# Reshaping a minibinder for a dTTP/UTP pyrophosphatase

The target is a dTTP/UTP pyrophosphatase, a nucleotide-hydrolyzing enzyme from Carnobacteriaceae. The site is a mostly helical surface bordered by a loop and a strand, and the binder is an 80-residue minibinder.

Target sequence: MKQSIVLASQSPRRKEWLSLCVSDFSVISADIDEKSIEKQILKTNNEEPFLLTASRLVEMLAAEKARVIFKKQPMSIVIGADTVVVHENRILGKPLDESQAYEMLRSYAGKTHSVVTGVSIKNSEKEITFSVESKVTFWDWNKQMEQEVFDYIKTGNPMDKAGAYGIQEMPSLWVKEISGDYPNIVGLPISYVNRALYEFE

Starting binder: MEERFENLKDELRKVGEYDVELSKEYIEKDGEEVVEVEVRVGEKSESLLVGTQYVDENGNIAEDVIEFTLLFAVEKIEKR

Predicted structure:
């Protein structure tokens, strides 16, 4: 790889995953108006399957993060990413507070939700944007899980994660089944990213 | 009435200095309608947000959600 690589994300999970296929890269936060983009996407896509709307949203957000950072680093390859959880026809981002984190986690019990990550990789010559879906099924709710959820929220760890959880943390205790790409659930579908990066050689 | 909610109220009364008040208000946050639940203990308060899907047509919040909200807010107030 001849160009320097920039990850347009402060996510520690994404940084850790990317290091598996890129030995040297820098990290720069992208500051974009995510809610405005979300509102626009939801307003204009009334008739398509909801999961497709979520895929388009994360793709647009990932692309915008890459574009903003590319303007600062035009000689680099810039990787943008965004993750949402799709559950019961709602797109779940980061919880606004701890009560909302509880609502999200409680709603997953005994059900299957989707984790969708958008990725955009851009340099001066090309841009590749795609999304990856994985499914996660939680065990049924019980009083032990309720206490575990309460304790997890007290750590503060839900607050910077789409859908209020990181699968590598205590929520591993609540997961019954996974379908699809595991790294995607963590925050970056790294094997897909690795394949896409071949196009930038 | 959920026994856990009553136990929480009893624990707050043991402190002896807390009058716990709840208020709720429908607001718009980041393009979403939500219910802001303010928990007030004396001069201190904390507010948390509850999604409208957990609120019935009479404005009552689901018992496990309101119990969590109350417990968590009080713990945050006590840490300040």
């Amino acid at each position: 790889m001849k160009q320097s690589i920039v990850l347009a994300s402060q996510s520690p999970r994404r940084k850790e995953w990317l290091s598996l296929c890129v030995s040297d890269f820098s990290v720069i936060s992208a500051d974009i108006d995510e809610k405005s983009i979300e509102k626009q996407i939801l307003k204009t896509n009334n008739e398509e399957p909801f999961l497709l709307t979520a895929s388009r949203l994360v793709e647009m957000l990932a692309a915008e993060k890459a574009r903003v950072i590319f303007k600062k680093q035009p000689m680099s390859i810039v990787i943008g990413a965004d993750t949402v959880v799709v559950h019961e026809n709602r797109i779940l981002g980061k919880p606004l507070d701890e009560s909302q984190a509880y609502e999200m986690l409680r709603s997953y019990a005994g059900k299957t939700h989707s984790v969708v990550t958008g990725v955009s990789i851009k340099n001066s010559e090309k841009e590749i944007t795609f999304s990856v879906e994985s499914k996660v099924t939680f065990w049924d709710w019980n009083k032990q899980m309720e206490q575990e959820v309460f304790d997890y929220i007290k750590t503060g760890n839900p607050m910077d994660k789409a859908g209020a959880y990181g699968i590598q943390e205590m929520p591993s205790l609540w997961v019954k089944e996974i379908s699809g790409d595991y790294p995607n659930i963590v925050g970056l579908p790294i094997s897909y990213v690795n394949r896409a990066l071949y196009e930038f050689e | 009435m959920e026994e856990r909610f009553e136990n929480l109220k009893d624990e707050l009364r043991k402190v002896g200095e807390y009058d716990v008040e709840l208020s709720k208000e429908y607001i718009e946050k980041d393009g979403e309608e939500v219910v802001e639940v303010e928990v007030r203990v004396g001069e201190k308060s904390e507010s948390l947000l509850v999604g409208t899907q957990y609120v019935d047509e009479n404005g009552n919040i689901a018992e496990d959600v309101i119990e969590f909200t109350l417990l968590f807010a009080v713990e945050k107030i006590e840490k300040r």

All structures and binding outcomes here are computed, and none is measured. Each variant is built on and compared with the incumbent, the best design so far. Substitutions are always in the binder.

## 1. F72L

Does F72L give better affinity than the starting design has?

Prediction: No, poorer affinity. Phe72, on the binder's helix, rests against target Glu98, Phe150, Ile153 and Lys154. With leucine, the binder cannot be placed reliably, perhaps because the smaller side chain covers this patch less well than a ring. The starting design stays.

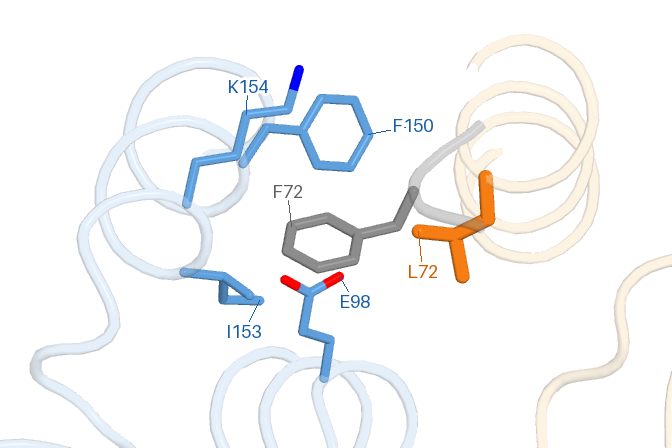
F72L, with the old side chain gray, the new one orange, and target Glu98, Phe150, Ile153 and Lys154 blue. The close-ups each come from a single predicted structure, whose polar contacts are dashed; the description keeps to bonds found in a majority of the models.

## 2. L49Y+D64Y+F72Y

Does L49Y+D64Y+F72Y make the design bind better?

Prediction: No, it binds worse. In the incumbent, strand residue Leu49 lies against target Leu96 and Asp97, helix residue Asp64 forms a salt bridge with target Arg106, and Phe72 covers its patch. The three tyrosines yield no dependable complex, so the blame cannot be apportioned. All are dropped.

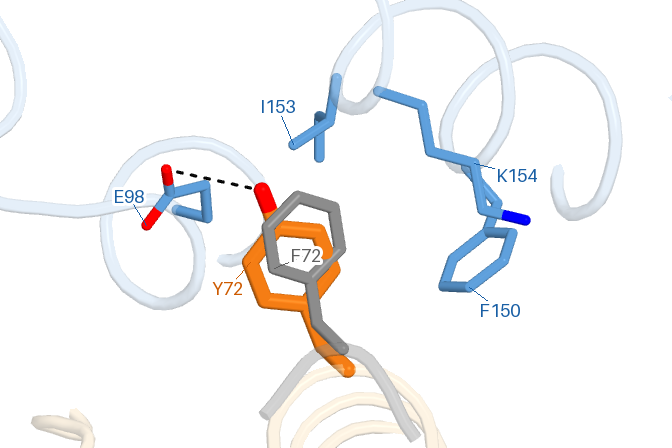
F72Y beside target Glu98, Phe150, Ile153 and Lys154.

## 3. F68Y

Is it true that the F68Y variant binds more poorly than the incumbent?

Prediction: Yes, it binds more poorly. Phe68, on the binder's helix, nestles among target Glu98, Ser99, Tyr102, Phe150 and Ile153. Tyrosine adds only a hydroxyl, yet the binder's placement becomes uncertain. The pocket may lack room or a partner for that polar group. Phe68 stays.

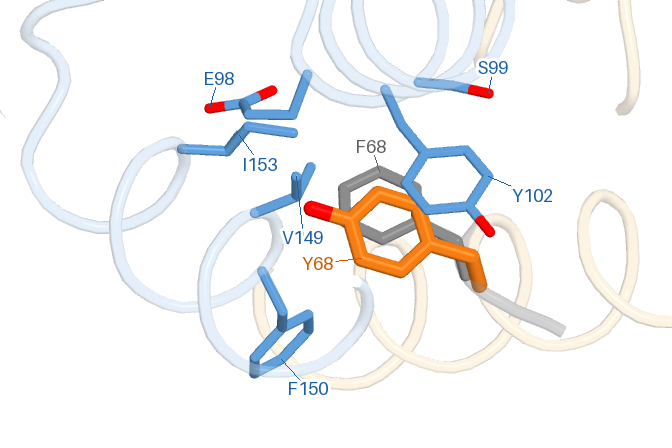
F68Y among target Glu98, Ser99, Tyr102, Val149, Phe150 and Ile153.

## 4. E32W

Does E32W improve on the incumbent's affinity?

Prediction: Yes, far better affinity. Glu32, on the binder's third strand, forms a salt bridge with target Arg90. Tryptophan instead spreads across target Arg90, Leu92, Leu96 and Gln100, and burying those leucines plausibly outweighs the lost charge pair. Binder Asp30 also gains contact with target Leu96, and binder Glu75 with target Phe150. This variant becomes the incumbent.

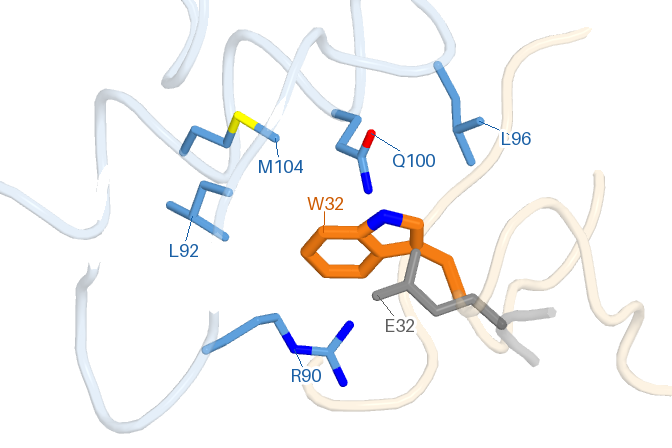
E32W beside target Arg90, Leu92, Leu96, Gln100 and Met104.

## 5. V50Q+D64Y+F68L

Does V50Q+D64Y+F68L strengthen binding?

Prediction: No, it binds far worse. Val50, on the binder's fourth strand, only grazes target Ser99 and Glu103, whereas binder Asp64 and Phe68 supply a salt bridge and extensive packing. No trustworthy complex emerges. Losing the charge or the ring could explain that, but neither change is isolated. The incumbent stands.

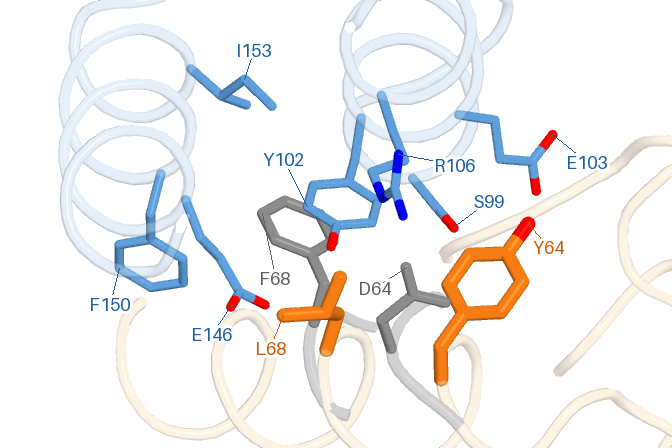
F68L and D64Y laid onto the earlier design's pose, near target Tyr102, Arg106, Phe150 and Ile153.

## 6. E6K

Would a colleague be right to expect weaker binding from E6K?

Prediction: Yes, far weaker. Glu6 lies in a binder loop and makes no lasting contact with the target, yet reversing its charge leaves the binder without a reliable placement. The contacts do not explain this result. Glu6 stays.

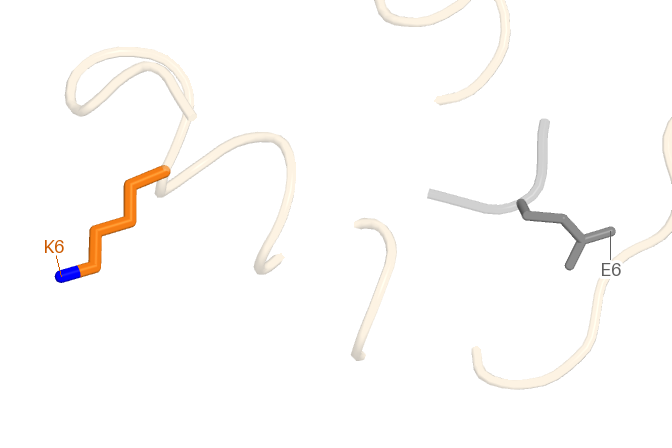
E6K laid onto the earlier design's pose, with no target residue close enough to draw.

## 7. W32Q

Does W32Q give better affinity than the incumbent has?

Prediction: No, far poorer affinity. Glutamine removes the ring that covers target Arg90, Leu92, Leu96 and Gln100, and no convincing arrangement remains. This incumbent appears to depend on that packing, and it keeps Trp32.

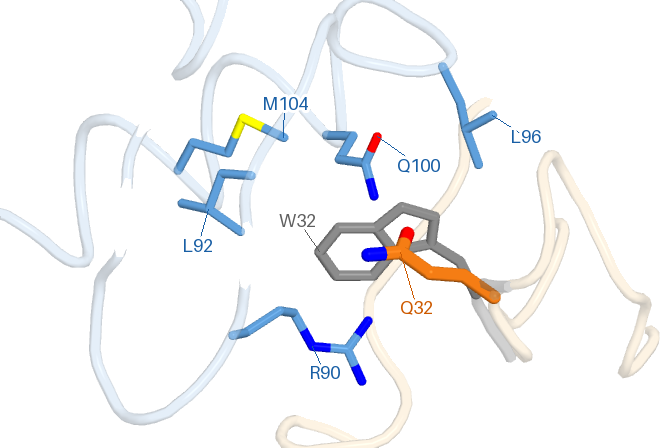
W32Q laid onto the earlier design's pose, beside target Arg90, Leu92, Leu96, Gln100 and Met104.

## 8. L12N+G51S+L71R

Does L12N+G51S+L71R make the design bind better?

Prediction: Yes, binding goes up. In a binder loop, Ser51 keeps glycine's backbone hydrogen bond to target Glu103 and adds one from its hydroxyl. On the binder's helix, Arg71 lies against target Phe150 as leucine does, but also hydrogen bonds to target Gln147. Position 12, on the binder's first strand, has no stable contact either way.

Binder Lys29 loses contact with target Leu96, and binder Trp32 with target Arg90 and Leu92. The new hydrogen bonds may outweigh these losses, though no single substitution can take the credit. All three carry forward.

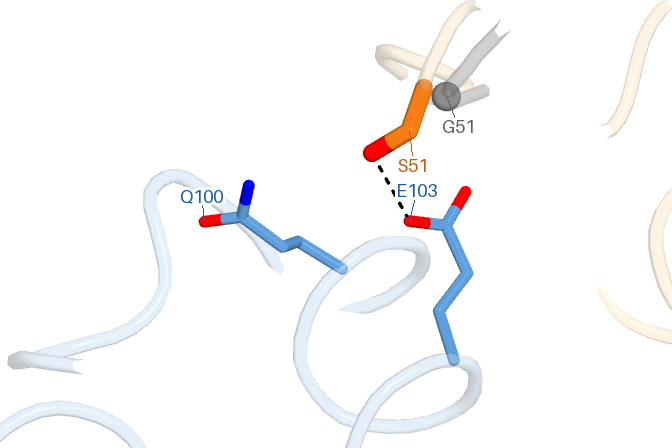
G51S beside target Gln100 and Glu103.

## 9. W32Q

Does W32Q give better affinity in the current incumbent?

Prediction: Yes, better affinity. Binder Trp32 now rests only on target Leu96. Glutamine keeps that contact and hydrogen bonds to target Gln100. Binder Ser51 also gains a hydrogen bond to that glutamine, and binder Gln53 settles against target Arg90.

The substitution that costs so much in variant 7 is carried forward here. A likely reason is that tryptophan now has less packing to lose, while other contacts hold the binder in place.

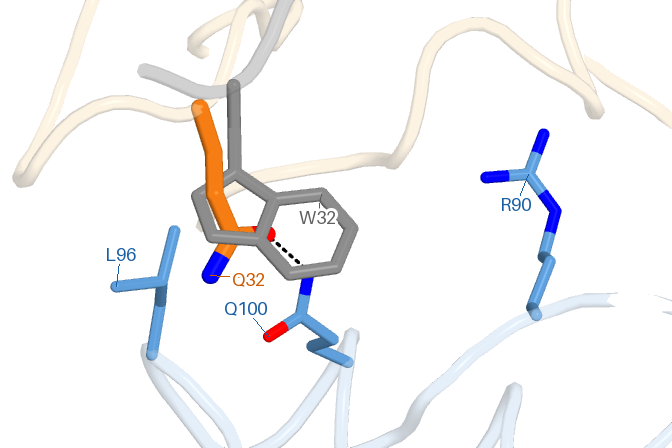
W32Q beside target Arg90, Leu96 and Gln100.

## 10. S51A

Does S51A improve on the incumbent's affinity?

Prediction: No, poorer affinity. Alanine keeps the backbone hydrogen bond to target Glu103 but cannot make serine's side-chain bonds to target Gln100 and Glu103. Binder Glu75 also loses its packing against target Lys154. Since only a hydroxyl is removed, its bonds are the likeliest explanation. Ser51 stays.

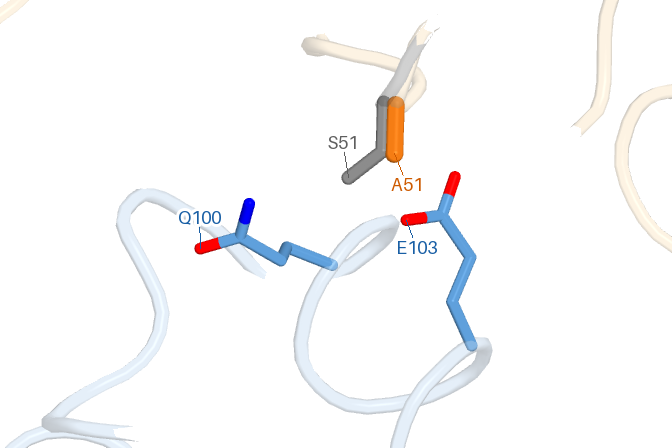
S51A beside target Gln100 and Glu103.

## 11. E28K

Does E28K strengthen binding?

Prediction: No, binding stays about the same. Neither residue at this spot on the binder's second strand touches the target consistently. Packing lapses between binder Gln53 and target Arg90, and between binder Glu75 and target Lys154, at no evident cost. The incumbent stands.

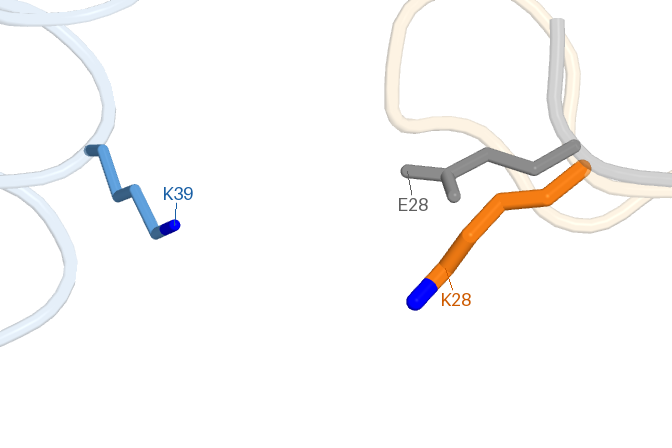
E28K near target Lys39.

## 12. D64S+T69L+R71S

Is it true that D64S+T69L+R71S binds more poorly than the incumbent?

Prediction: Yes, far more poorly. The binder's helix gives up its salt bridge to target Arg106 and its hydrogen bonds to target Ser99 and Gln147. Ser64 merely brushes target Tyr102, Leu69 skims target Ser99, and Ser71 still meets target Phe150.

Elsewhere, the binder's fourth strand gains contacts with target Ser99, but binder Leu48, Val65 and Phe72 each lose some packing, and binder Glu67 nears the like-charged target Glu146. The lost polar links probably matter, although their individual shares are unknown. The variant is dropped.

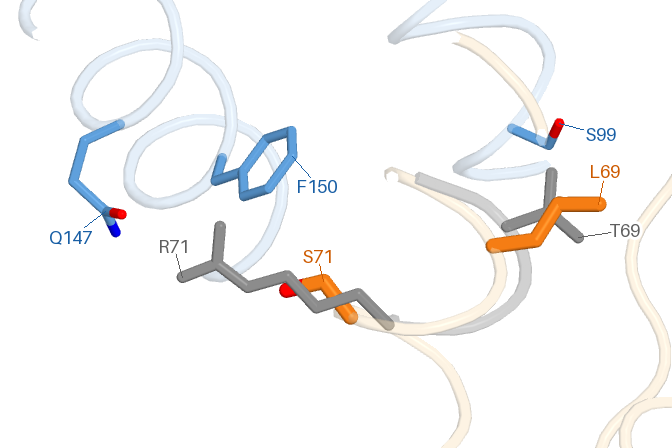
R71S and T69L beside target Ser99, Gln147 and Phe150.

## 13. E75D

Does E75D give better affinity than the incumbent has?

Prediction: No, about equal affinity. On the binder's helix, the shorter aspartate no longer lies along target Lys154, but keeps the salt bridge to it and the contact with target Phe150. The extra length seems to add little. Glu75 stays.

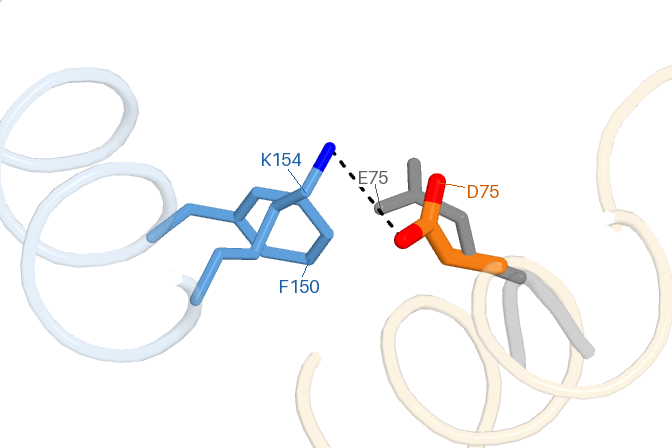
E75D beside target Phe150 and Lys154.

## 14. Y54L

Does Y54L make the design bind better?

Prediction: No, it binds far worse. Both side chains at this binder loop position touch target Glu103, so the local contacts do not explain the drop. Farther off, binder Asp30 and Leu49 lose contact with target Leu96, and binder Gln32 loses its hydrogen bond to target Gln100. Tyr54, which is kept, may help seat that side of the interface.

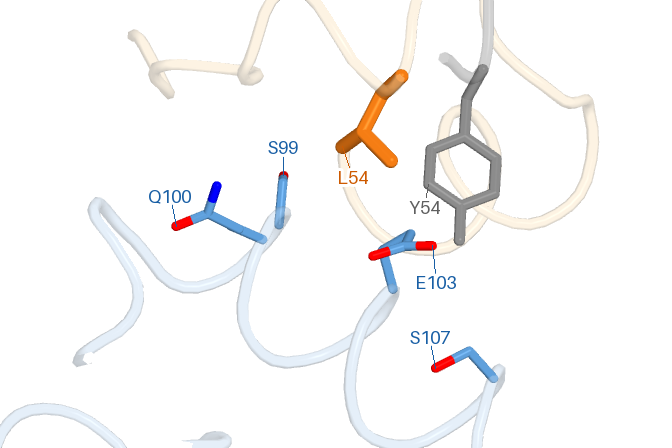
Y54L beside target Ser99, Gln100, Glu103 and Ser107.

## 15. K79D

Would a colleague be right to expect weaker binding from K79D?

Prediction: No, binding is comparable. Lys79, near the end of the binder's helix, sits close to the like-charged target Lys154. Aspartate removes that pairing but forms no lasting contact, which suggests that any repulsion is mild. The incumbent stands.

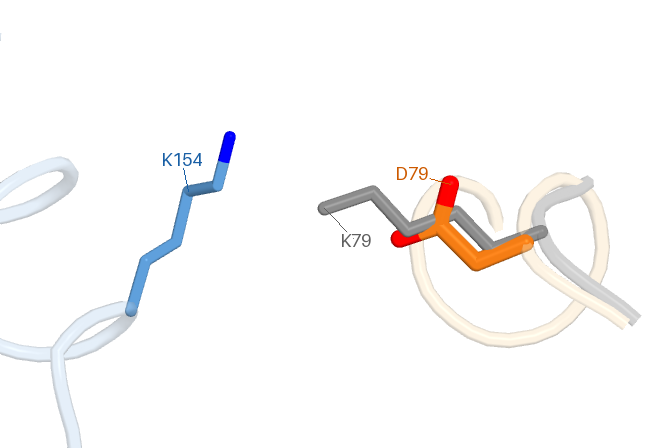
K79D near target Lys154.

## 16. D30E+E75S+K79G

Does D30E+E75S+K79G improve on the incumbent's affinity?

Prediction: No, about equal affinity. In a binder loop, Glu30 keeps aspartate's contact with target Leu96 and adds a backbone hydrogen bond to target Lys35. Binder Ser75 trades glutamate's packing and salt bridge for a hydrogen bond to target Lys154, while binder Gly79 removes the nearby positive charge. These effects may be small or may cancel. None of the substitutions carries forward.

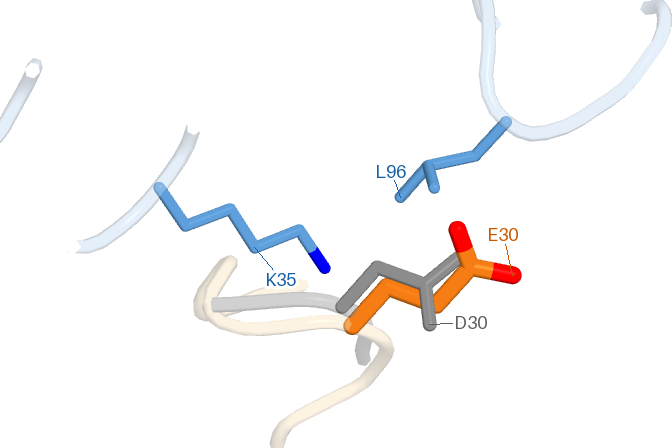
D30E beside target Lys35 and Leu96.

## 17. R71K

Does R71K strengthen binding?

Prediction: No, binding stays about the same. Like arginine, lysine lies against target Phe150 and hydrogen bonds to target Gln147. A long carbon chain with a donor at its tip seems sufficient. Arg71 stays.

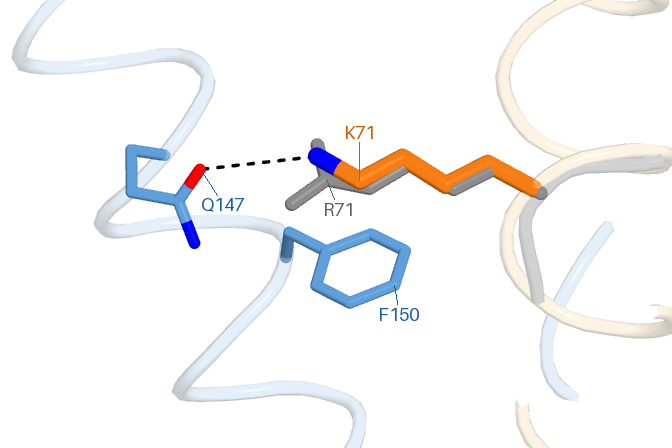
R71K beside target Gln147 and Phe150.

## 18. F72Y

Is it true that the F72Y variant binds more poorly than the incumbent?

Prediction: No, binding is comparable. Tyrosine keeps the ring against target Glu98, Phe150 and Lys154, loses contact with target Ile153, and adds a hydrogen bond to target Glu98. This hints that the other substitutions drive the loss in variant 2, although the background differs. Phe72 stays.

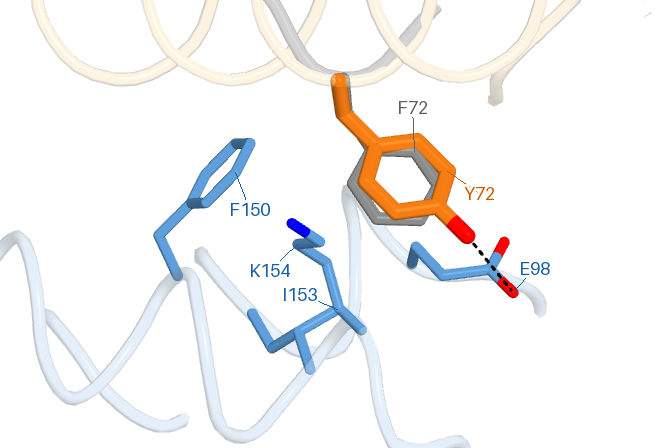
F72Y beside target Glu98, Phe150, Ile153 and Lys154.

## The best design

Variant 9 is the overall best. It carries L12N+E32Q+G51S+L71R relative to the start, is predicted to bind far better, and has a confidently modelled interface.

Final binder: MEERFENLKDENRKVGEYDVELSKEYIEKDGQEVVEVEVRVGEKSESLLVSTQYVDENGNIAEDVIEFTLRFAVEKIEKR

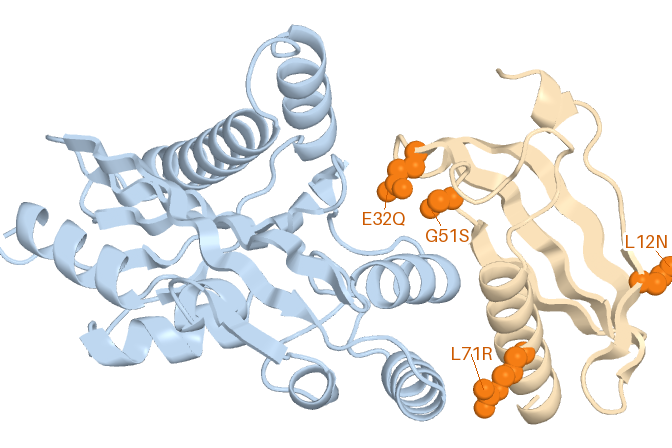
The final complex, with the target pale blue, the binder pale orange, and side chains that differ from the start as orange spheres.

## What this target wants

The predictions favor aromatic rings on the binder's helix facing target Phe150 and Ile153. Binder position 68 prefers phenylalanine to tyrosine, while position 72 accepts either ring in the final design and fares worse with leucine in the starting one.

Around this core, they favor polar partners: serine at binder position 51 for target Gln100 and Glu103, and arginine or lysine at 71 for target Gln147. Binder Asp64 and Thr69, which meet target Arg106 and Ser99, look worth keeping, though the evidence comes only from combined substitutions. Binder position 32, beside target Leu96, depends on context: tryptophan is favored before L12N+G51S+L71R, and glutamine afterward.

Binder positions 28, 30, 75 and 79 tolerate the substitutions tried, with no predicted gain. The predictions argue against shrinking the core rings, removing the Ser51 hydroxyl, stripping the helix of its polar links, replacing Tyr54 with leucine, or reversing the charge of Glu6, even though that binder residue lies outside the interface.